# Design review: a three-helix minibinder on a CENP-V/GFA domain protein

The surface covered here is a mixed patch on a CENP-V/GFA domain-containing protein from Pseudomonadota. Loops supply much of it, and strand and helix residues add charges of both signs. A binder therefore has to fill shallow greasy spots and pair charges at the same time. Every structure and every outcome below is computed, and no experiment stands behind any of them.

Target sequence: MGGAALMPMTAILHGSCHCGRLRIAFDTGVALADFAPRACDCAFCRKHGAAYISDPAGRLTVIADEGALKRYRQGSHTADFLICGECGVLVAVTFEDDGRRFGAVNAGCLDEASVFAAAVNASPQSLTAEQKVLRWRQLWIPDVVFEFSPR

Starting design, a 92-residue minibinder: HRNSSGLSADDRRVARILLRQIERILQRAEAAGEGGPDADPRRHISRALERLQEFVADDPELLAMVRRALKKVDSGSVSELLRMVREILRRV

Predicted starting complex, target first:
């Protein structure tokens, strides 16, 4: 019965865009096999193959080389999609409200992605902008920090 | 029938998510037979309990229960914390 002692109960998950200039560290208490990435069906997310994970008690650090971070807004224009300006990979989405920054991670960018459960479809397009904000405040990572690396 | 707390349905849903995360961590620690959770797991439990305060704030009895658990997160045994968390979960 030693298997439980060998599996981490908590972890910092690391990942990046393809070229490495935009990196993420996701501090989470969720067991890795319990993450089921939410595959968003909007046109933008489909074109990126994006599926998101989050933890309402987690923390996310986004580390960017100077000039590497590009932000894109679409739909209701309330959330920022974080894309590497060099290689084009989408790593995360964020939303700012009342001085707090919430986020979700594009699961395919994490080094541990192969151990997550199968993605499930999500259709946030059926929600009003107000319903999306409420959902984000509740379910997304409630603490997102940006660190910018000098050259 | 019992209920209900002063919580909205949405607040109750998030509170249950946080409580089940904490319960799972504590259940694994109990099954492993090692003392209480190590510092990193207790830090995650503490963070989840702190977040939980936001979602139970409208129910003073639940808020008091969450604050008691928070005070015990570093010093309480796994069994004690698990009992406290399960009692909160039953009332949410």
């Amino acid at each position: 019965m030693g298997g439980a002692a060998l599996m981490p109960m908590t972890a910092i998950l690391h990942g990046s865009c393809h070229c490495g200039r935009l990196r993420i560290a996701f501090d989470t208490g969720v067991a890795l096999a319990d993450f089921a990435p939410r595959a968003c069906d909007c046109a933008f997310c489909r074109k990126h193959g994006a599926a998101y994970i989050s933890d309402p008690a987690g923390r996310l650090t986004v580390i960017a080389d100077e000039g590497a971070l590009k932000r894109y807004r679409q739909g209701s224009h309330t959330a920022d999609f974080l894309i590497c300006g060099e290689c084009g990979v989408l790593v995360a989405v964020t939303f700012e409200d009342d001085g707090r920054r919430f986020g979700a991670v594009n699961a395919g960018c994490l080094d541990e992605a192969s151990v997550f459960a199968a993605a499930v479809n999500a259709s946030p397009q059926s929600l009003t902008a107000e319903q999306k904000v409420l959902r984000w405040r509740q379910l997304w990572i409630p603490d997102v920090v940006f660190e910018f690396s000098p050259r | 029938h019992r209920n209900s707390s002063g919580l909205s349905a949405d607040d109750r849903r998030v509170a249950r998510i946080l409580l089940r995360q904490i319960e799972r961590i504590l259940q694994r620690a109990e099954a492993a037979g090692e003392g209480g959770p190590d510092a990193d797991p207790r830090r995650h439990i503490s963070r989840a309990l702190e977040r939980l305060q936001e979602f139970v704030a409208d129910d003073p009895e639940l808020l008091a229960m969450v604050r008691r658990a928070l005070k015990k997160v570093d010093s309480g045994s796994v069994s004690e914390l698990l009992r406290m968390v399960r009692e909160i979960l039953r009332r949410v």

On the target, the loops contribute Met9, Thr10, Gly29, Val30, Ala31, Asp55, Pro56, Ala57 and Pro142. Strands add Asp27, Thr28, Arg100 and Phe102, and helices add Asp34, Leu134, Arg137, Gln138 and Leu139. The starting binder meets this patch with helices 1 and 2. Its Arg24, Arg47 and Glu54 form salt bridges with target Asp34, Asp27 and Arg100, while Leu18 rests against target Pro56. Each design below changes the template, meaning the best design so far.

## Asp40Lys/Glu54Gln

Both changes sit on helix 2 of the binder. Predicted affinity falls sharply, and the template stays as it was. Asp40 makes only slight contact with target Thr10; Lys40 grazes Thr10, Ala11, Ile12 and Asp27. Glu54 has a salt bridge with target Arg100, and Gln54 keeps no lasting contact. Losing that charge pair probably hurts, since glutamine is neutral, but the two changes are not separated.

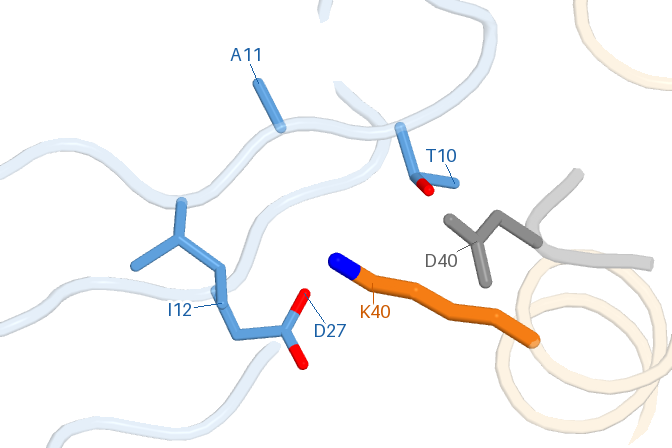
Asp40Lys, with the old side chain gray, the new one orange and target residues Thr10, Ala11, Ile12 and Asp27 blue. Only one of the repeated predictions is pictured each time, with dashes for its possible hydrogen bonds; the text follows the consensus of the predictions, so the two can differ.

## Arg28Tyr/His44Asn

Here helix 1 takes a tyrosine at 28 and helix 2 an asparagine at 44. The result is a large fall in predicted affinity, so the template is kept. Tyr28 still packs against target Met9, as Arg28 does. His44 covers target Thr10, Asp27, Thr28 and Gly29 and hydrogen-bonds to Asp27; Asn44 keeps only Thr10 and Gly29. The binder also shifts, and Phe55 loses target Gln138. The smaller asparagine may simply cover too little.

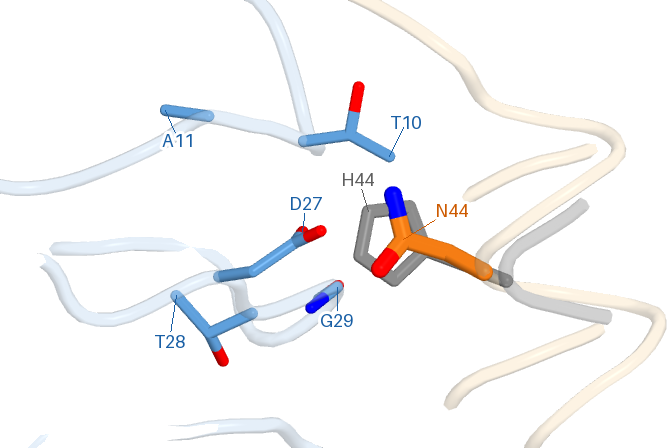
His44Asn beside target residues Thr10, Ala11, Asp27, Thr28 and Gly29.

## Gln21Asn/Pro41Glu

Position 21 is on helix 1 and position 41 on helix 2. Predicted affinity rises, and this design becomes the new template. The local contacts do not obviously say why. Gln21 packs on target Gly29 and hydrogen-bonds to Asp55, whereas Asn21 lightly meets Val30 and Asp55. Pro41 packs on target Met9; Glu41 just reaches Thr10. Elsewhere, binder Arg43 gains a salt bridge with target Asp27, an added charge pair that may offset those losses.

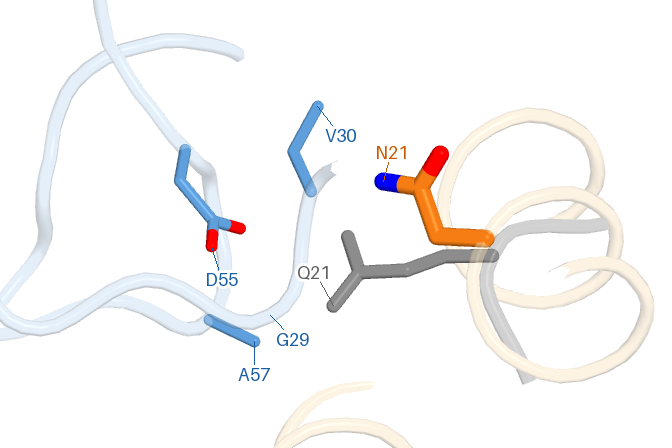
Gln21Asn beside target residues Gly29, Val30, Asp55 and Ala57.

## Asp11Thr/Arg51Glu

Asp11 lies on helix 1 and Arg51 on helix 2. Predicted affinity drops steeply, leaving the template in place. Asp11 has only a glancing contact with target Gln138. Arg51 does more: it hydrogen-bonds to the backbone of target Pro56 and Arg137 and packs on Pro142, despite sitting near the like-charged Arg100. The new model has no dependable placement, so its contacts cannot be read. Glutamate is shorter and oppositely charged, and probably cannot stand in for the arginine.

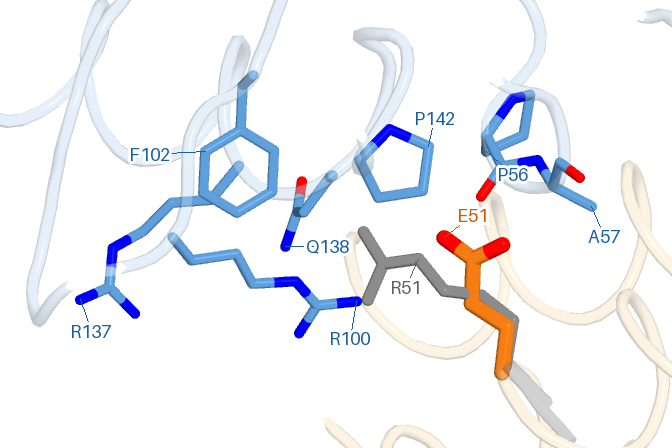
Arg51Glu, laid onto the earlier design's pose, near target residues Pro56, Ala57, Arg100, Phe102, Arg137, Gln138 and Pro142.

## Arg24Tyr/Glu54Asp

This design changes Arg24 on helix 1 and Glu54 on helix 2. It brings a severe fall in predicted affinity, and the template does not change. In the template, Arg24 pairs with target Asp34 and Glu54 with target Arg100. Tyrosine carries no charge to offer Asp34, and aspartate, though still negative, is one carbon shorter than glutamate. Either loss could matter, but the modelled placement is too uncertain to show which.

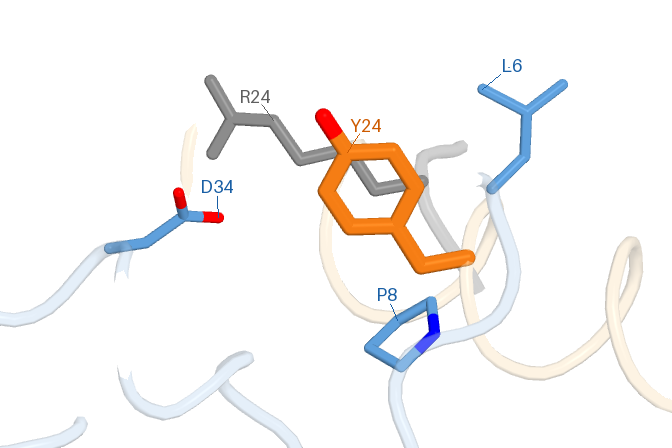
Arg24Tyr beside target residues Leu6, Pro8 and Asp34.

## Asp10Pro/Leu18Ala

Both changes fall on helix 1. Predicted affinity falls by a wide margin; the template carries on. Asp10 only brushes target Leu134 and Gln138, while Leu18 packs against target Pro56. No trustworthy pose emerges for the new pair. Alanine leaves much less greasy surface for the proline, which is a likely cost, though proline's tendency to disturb a helix may contribute too.

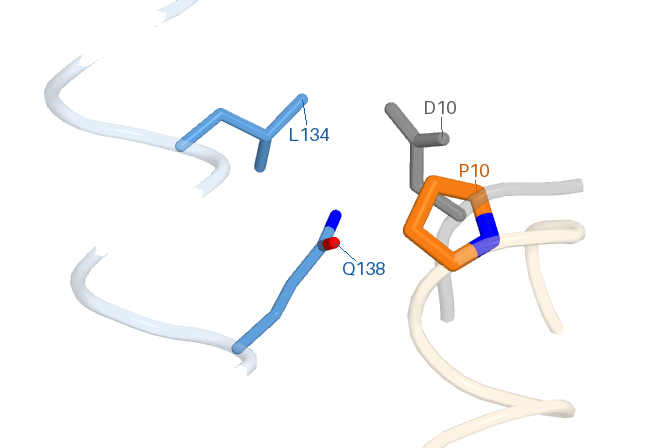
Asp10Pro beside target residues Leu134 and Gln138.

## Ile25Val/His44Tyr

Ile25 belongs to helix 1 and His44 to helix 2. Predicted affinity rises, so this design replaces the template. Val25 keeps target Gly29 but gives up Met9. Tyr44 holds target Thr10, Thr28 and Gly29, adds Asp55 and Ala57, and trades the hydrogen bond to Asp27 for one to Asp55. Arg28 gains hydrogen bonds to the backbone of target Met9 and Gly29, even as Arg24 and Arg43 lose their salt bridges with Asp34 and Asp27. Tyrosine's larger aromatic ring with a polar end plausibly suits this spot.

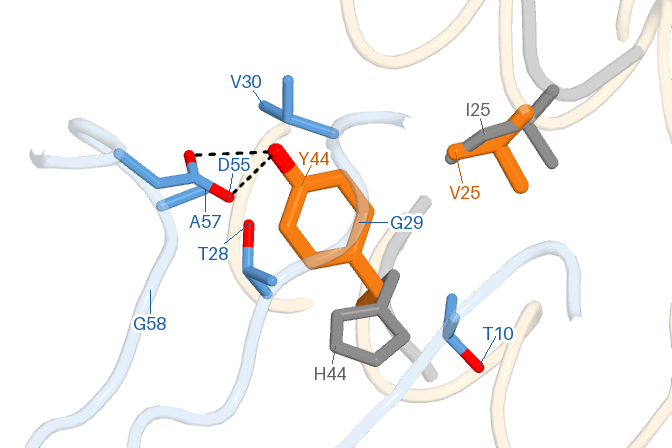
His44Tyr and Ile25Val near target residues Thr10, Thr28, Gly29, Val30, Asp55, Ala57 and Gly58.

## Arg13His/Tyr44Arg

Arg13 is on helix 1, and Tyr44 is the helix 2 residue just introduced. Predicted affinity falls heavily, and the template is retained. Arg13's slight touch on target Gln138 disappears. Arg44 gains a salt bridge with target Asp27 and a hydrogen bond to the backbone of Thr28, yet it gives up Thr10, Asp55 and Ala57. Arg28 also loses its bond to Met9's backbone, and Glu41 its packing on Met9. A new charge pair apparently does not repay the lost aromatic contact.

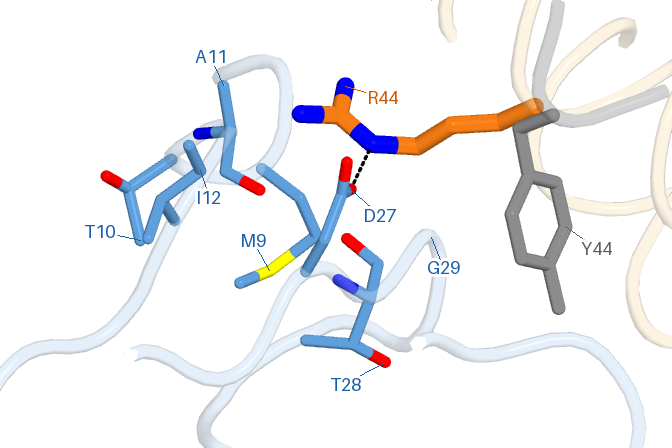
Tyr44Arg beside target residues Met9, Thr10, Ala11, Ile12, Asp27, Thr28 and Gly29.

## Arg47Gln/Ala48Arg

These neighbors share helix 2. Predicted affinity falls, and the template holds its place. Arg47 pairs with target Asp27 and hydrogen-bonds to the backbone of Ala57; Gln47 finds no stable partner. Ala48 only skims Ala57, while Arg48 packs on target Glu147 and forms a salt bridge with it, in a different pose. Neutral glutamine cannot replace the charge pair with Asp27, which may be why the gain at Glu147 is not enough.

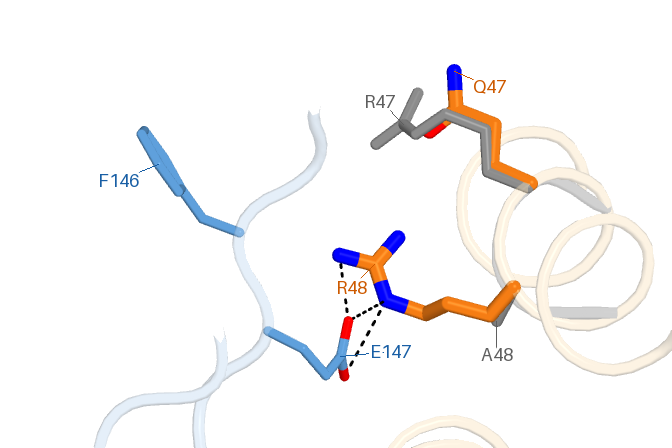
Arg47Gln and Ala48Arg, with the old binder laid onto the new pose, near target residues Phe146 and Glu147.

## Leu18Tyr/Phe55Ile

Leu18 on helix 1 and Phe55 on helix 2 both change. The design suffers a large loss of predicted affinity, and the template remains. Leu18 packs on target Pro56, and Phe55 lightly meets target Arg137. The replacements have no reliable modelled position. Tyrosine is bulkier than leucine and may not fit against the proline, but the isoleucine change cannot be ruled out as a cause.

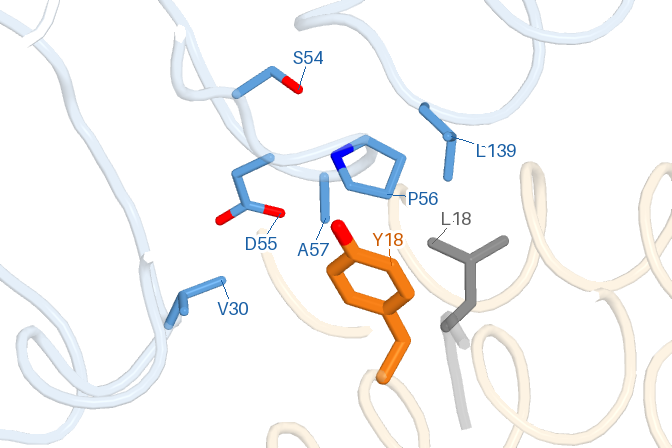
Leu18Tyr beside target residues Val30, Ser54, Asp55, Pro56, Ala57 and Leu139.

## Arg13Gln/Glu54Gln

Position 13 is on helix 1, position 54 on helix 2. Predicted affinity again falls far, with the template unchanged. Arg13 had only a faint contact with target Gln138, and Glu54 a salt bridge with target Arg100. Neither glutamine keeps a lasting contact. The missing charge pair is the likelier cost, as in the earlier design with Gln54, though that one also carried a second change.

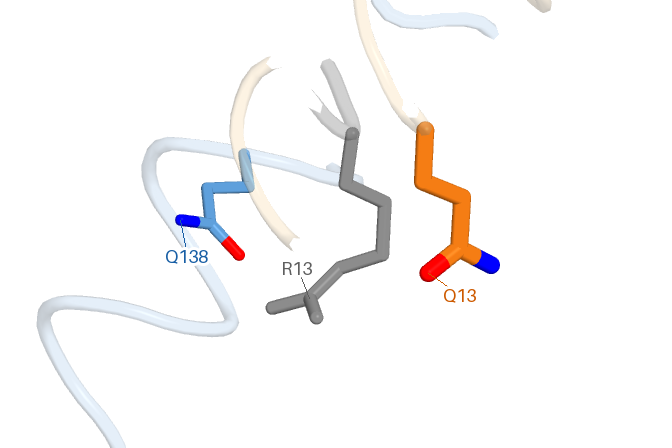
Arg13Gln beside target residue Gln138.

## Gln27Glu/Ala69Met

Gln27 is on helix 1 and Ala69 on helix 3. Predicted affinity stays about level, and the template is not replaced. Neither residue has a lasting target contact before or after the change. That distance from the target probably explains the flat result.

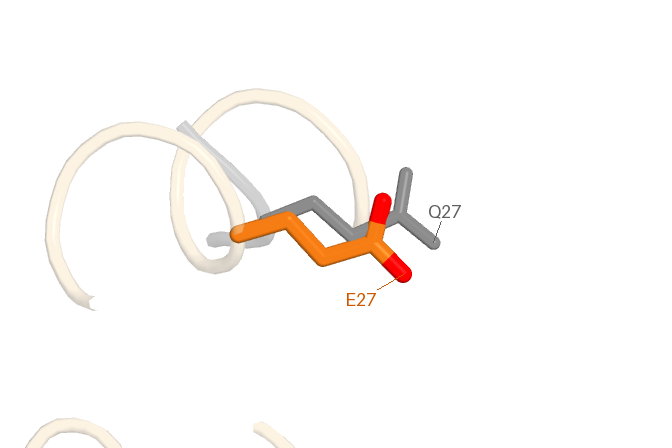
Gln27Glu, with no target residue close enough to be drawn.

## Asn21Gln/Ala29Leu

Both changes are on helix 1, and the first restores the starting residue at 21. Predicted affinity falls, so the template stands. Gln21 packs on target Val30 and Pro56 and hydrogen-bonds to Asp55, where Asn21 makes only slight contacts. Leu29 packs on Met9, which Ala29 merely brushes. Meanwhile Val25 loses target Gly29. The added bulk may crowd that close approach, but the contacts alone do not settle it.

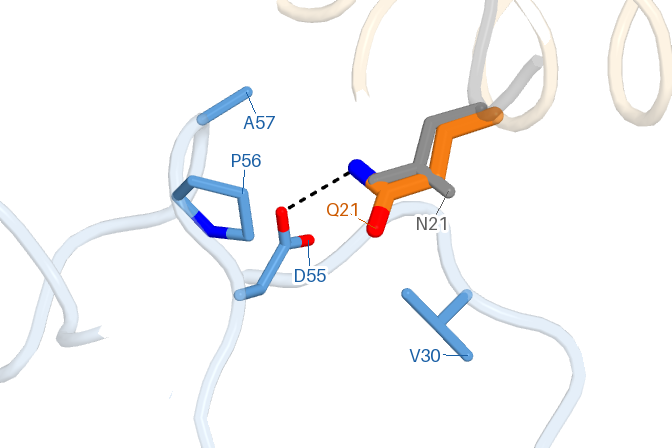
Asn21Gln beside target residues Val30, Asp55, Pro56 and Ala57.

## Arg28Val/Ala29Leu

Two adjacent helix 1 residues become greasy. Predicted affinity plunges, and the template goes forward unaltered. Arg28 hydrogen-bonds to the backbone of target Met9 and Gly29 and packs on Met9 and Ala31; Ala29 touches Met9 weakly. The new placement is not dependable. Valine has no polar group to replace those hydrogen bonds, a probable part of the loss.

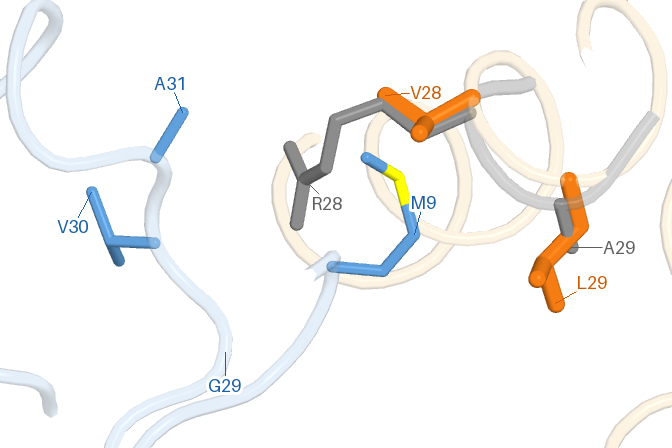
Arg28Val and Ala29Leu, laid onto the earlier design's pose, near target residues Met9, Gly29, Val30 and Ala31.

## Asp10Leu/Leu18Tyr

Helix 1 takes both changes. Predicted affinity is much lower, and the template is kept. Asp10 grazes target Leu134 and Gln138, and Leu18 packs on target Pro56. The model again gives no firm position for the new side chains. Tyr18 has now come with a steep fall beside two different partners, which suggests that its size or polarity suits Pro56 poorly.

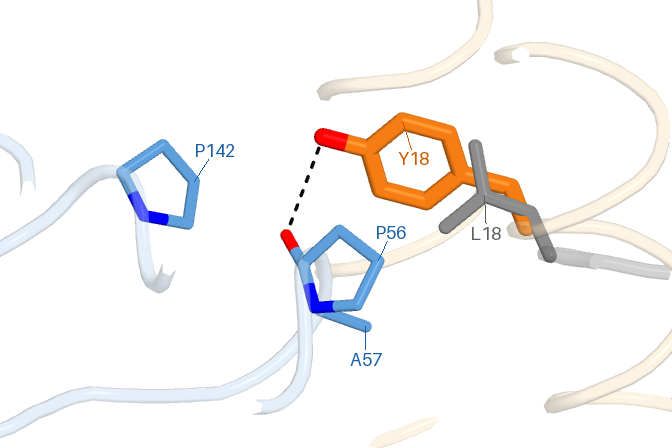
Leu18Tyr beside target residues Pro56, Ala57 and Pro142.

## Val25Glu/Arg47Val

Val25 is on helix 1, Arg47 on helix 2. Predicted affinity declines greatly, and the template persists. Val25 packs on target Gly29, while Arg47 holds Asp27 and the backbone of Ala57. The variant's pose is too unsure to read. Uncharged valine cannot pair with Asp27, which likely costs something, and a charged glutamate at 25 may add to it.

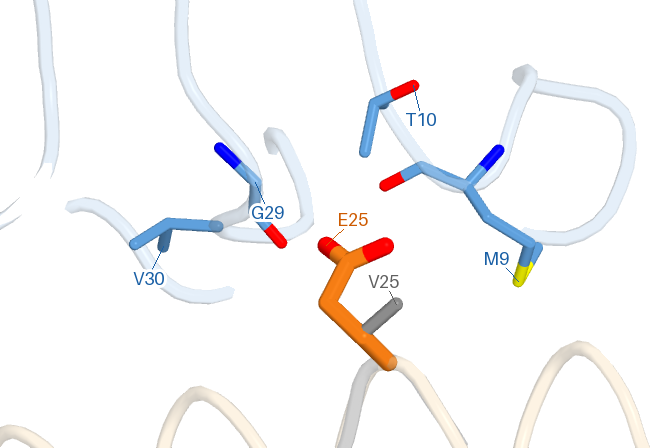
Val25Glu, laid onto the earlier design's pose, near target residues Met9, Thr10, Gly29 and Val30.

## Ala29Leu/Arg47Lys

The changes are on helices 1 and 2. Predicted affinity falls, and the template is not displaced. Leu29 gains packing on target Met9. Lys47 keeps its positive charge but pairs with target Asp143, leaving Asp27 and the backbone of Ala57. Charge alone therefore seems insufficient at 47, though Leu29 may share the blame.

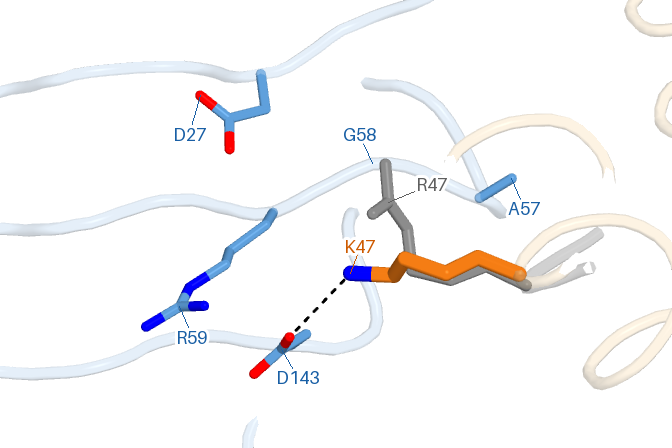
Arg47Lys beside target residues Asp27, Ala57, Gly58, Arg59 and Asp143.

## The overall best design

The best design overall is the one made by Ile25Val/His44Tyr, which also carries Gln21Asn/Pro41Glu. Its predicted affinity is far above the start's, and its modelled interface is confident.

Final sequence: HRNSSGLSADDRRVARILLRNIERVLQRAEAAGEGGPDADERRYISRALERLQEFVADDPELLAMVRRALKKVDSGSVSELLRMVREILRRV

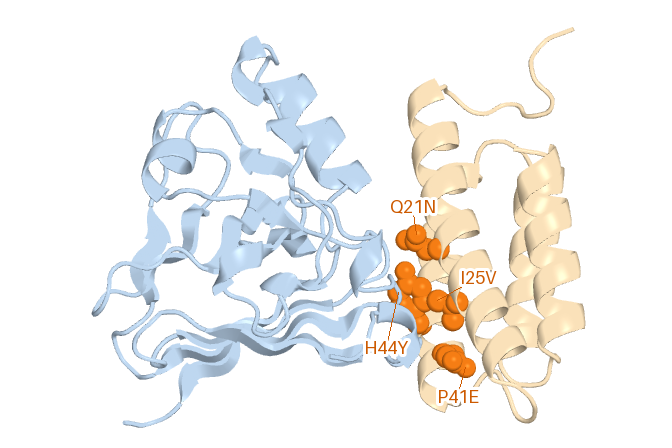
The whole final complex, with the target pale blue, the binder pale orange and the side chains that differ from the start as orange spheres.

## What this target wants from a binder

The predictions favor a binder whose helices 1 and 2 combine specific charges with compact greasy contacts. Since every design carries two changes, these lessons are leanings rather than proofs.

Position 47 favors arginine, which reaches target Asp27 and the backbone of Ala57; glutamine, valine and lysine all accompany losses. Position 54 favors glutamate opposite target Arg100, since glutamine and even aspartate come with steep falls. Arginine also looks valuable at 28 and 51, where it bonds to the target's backbone. Arg24 is less certain: its salt bridge is absent from the best design.

Position 44 favors tyrosine over the asparagine and arginine tried. Leucine suits 18, against target Pro56, better than alanine or tyrosine appears to. A small greasy residue fits at 25, near target Gly29, and asparagine is acceptable at 21.

Avoid leucine at 29, which appears only in designs that lose affinity despite its added contact with target Met9. More broadly, a new contact is a poor trade for an established charge pair or a well-packed side chain. Changes away from the target, as at 27 and 69, are expected to matter little.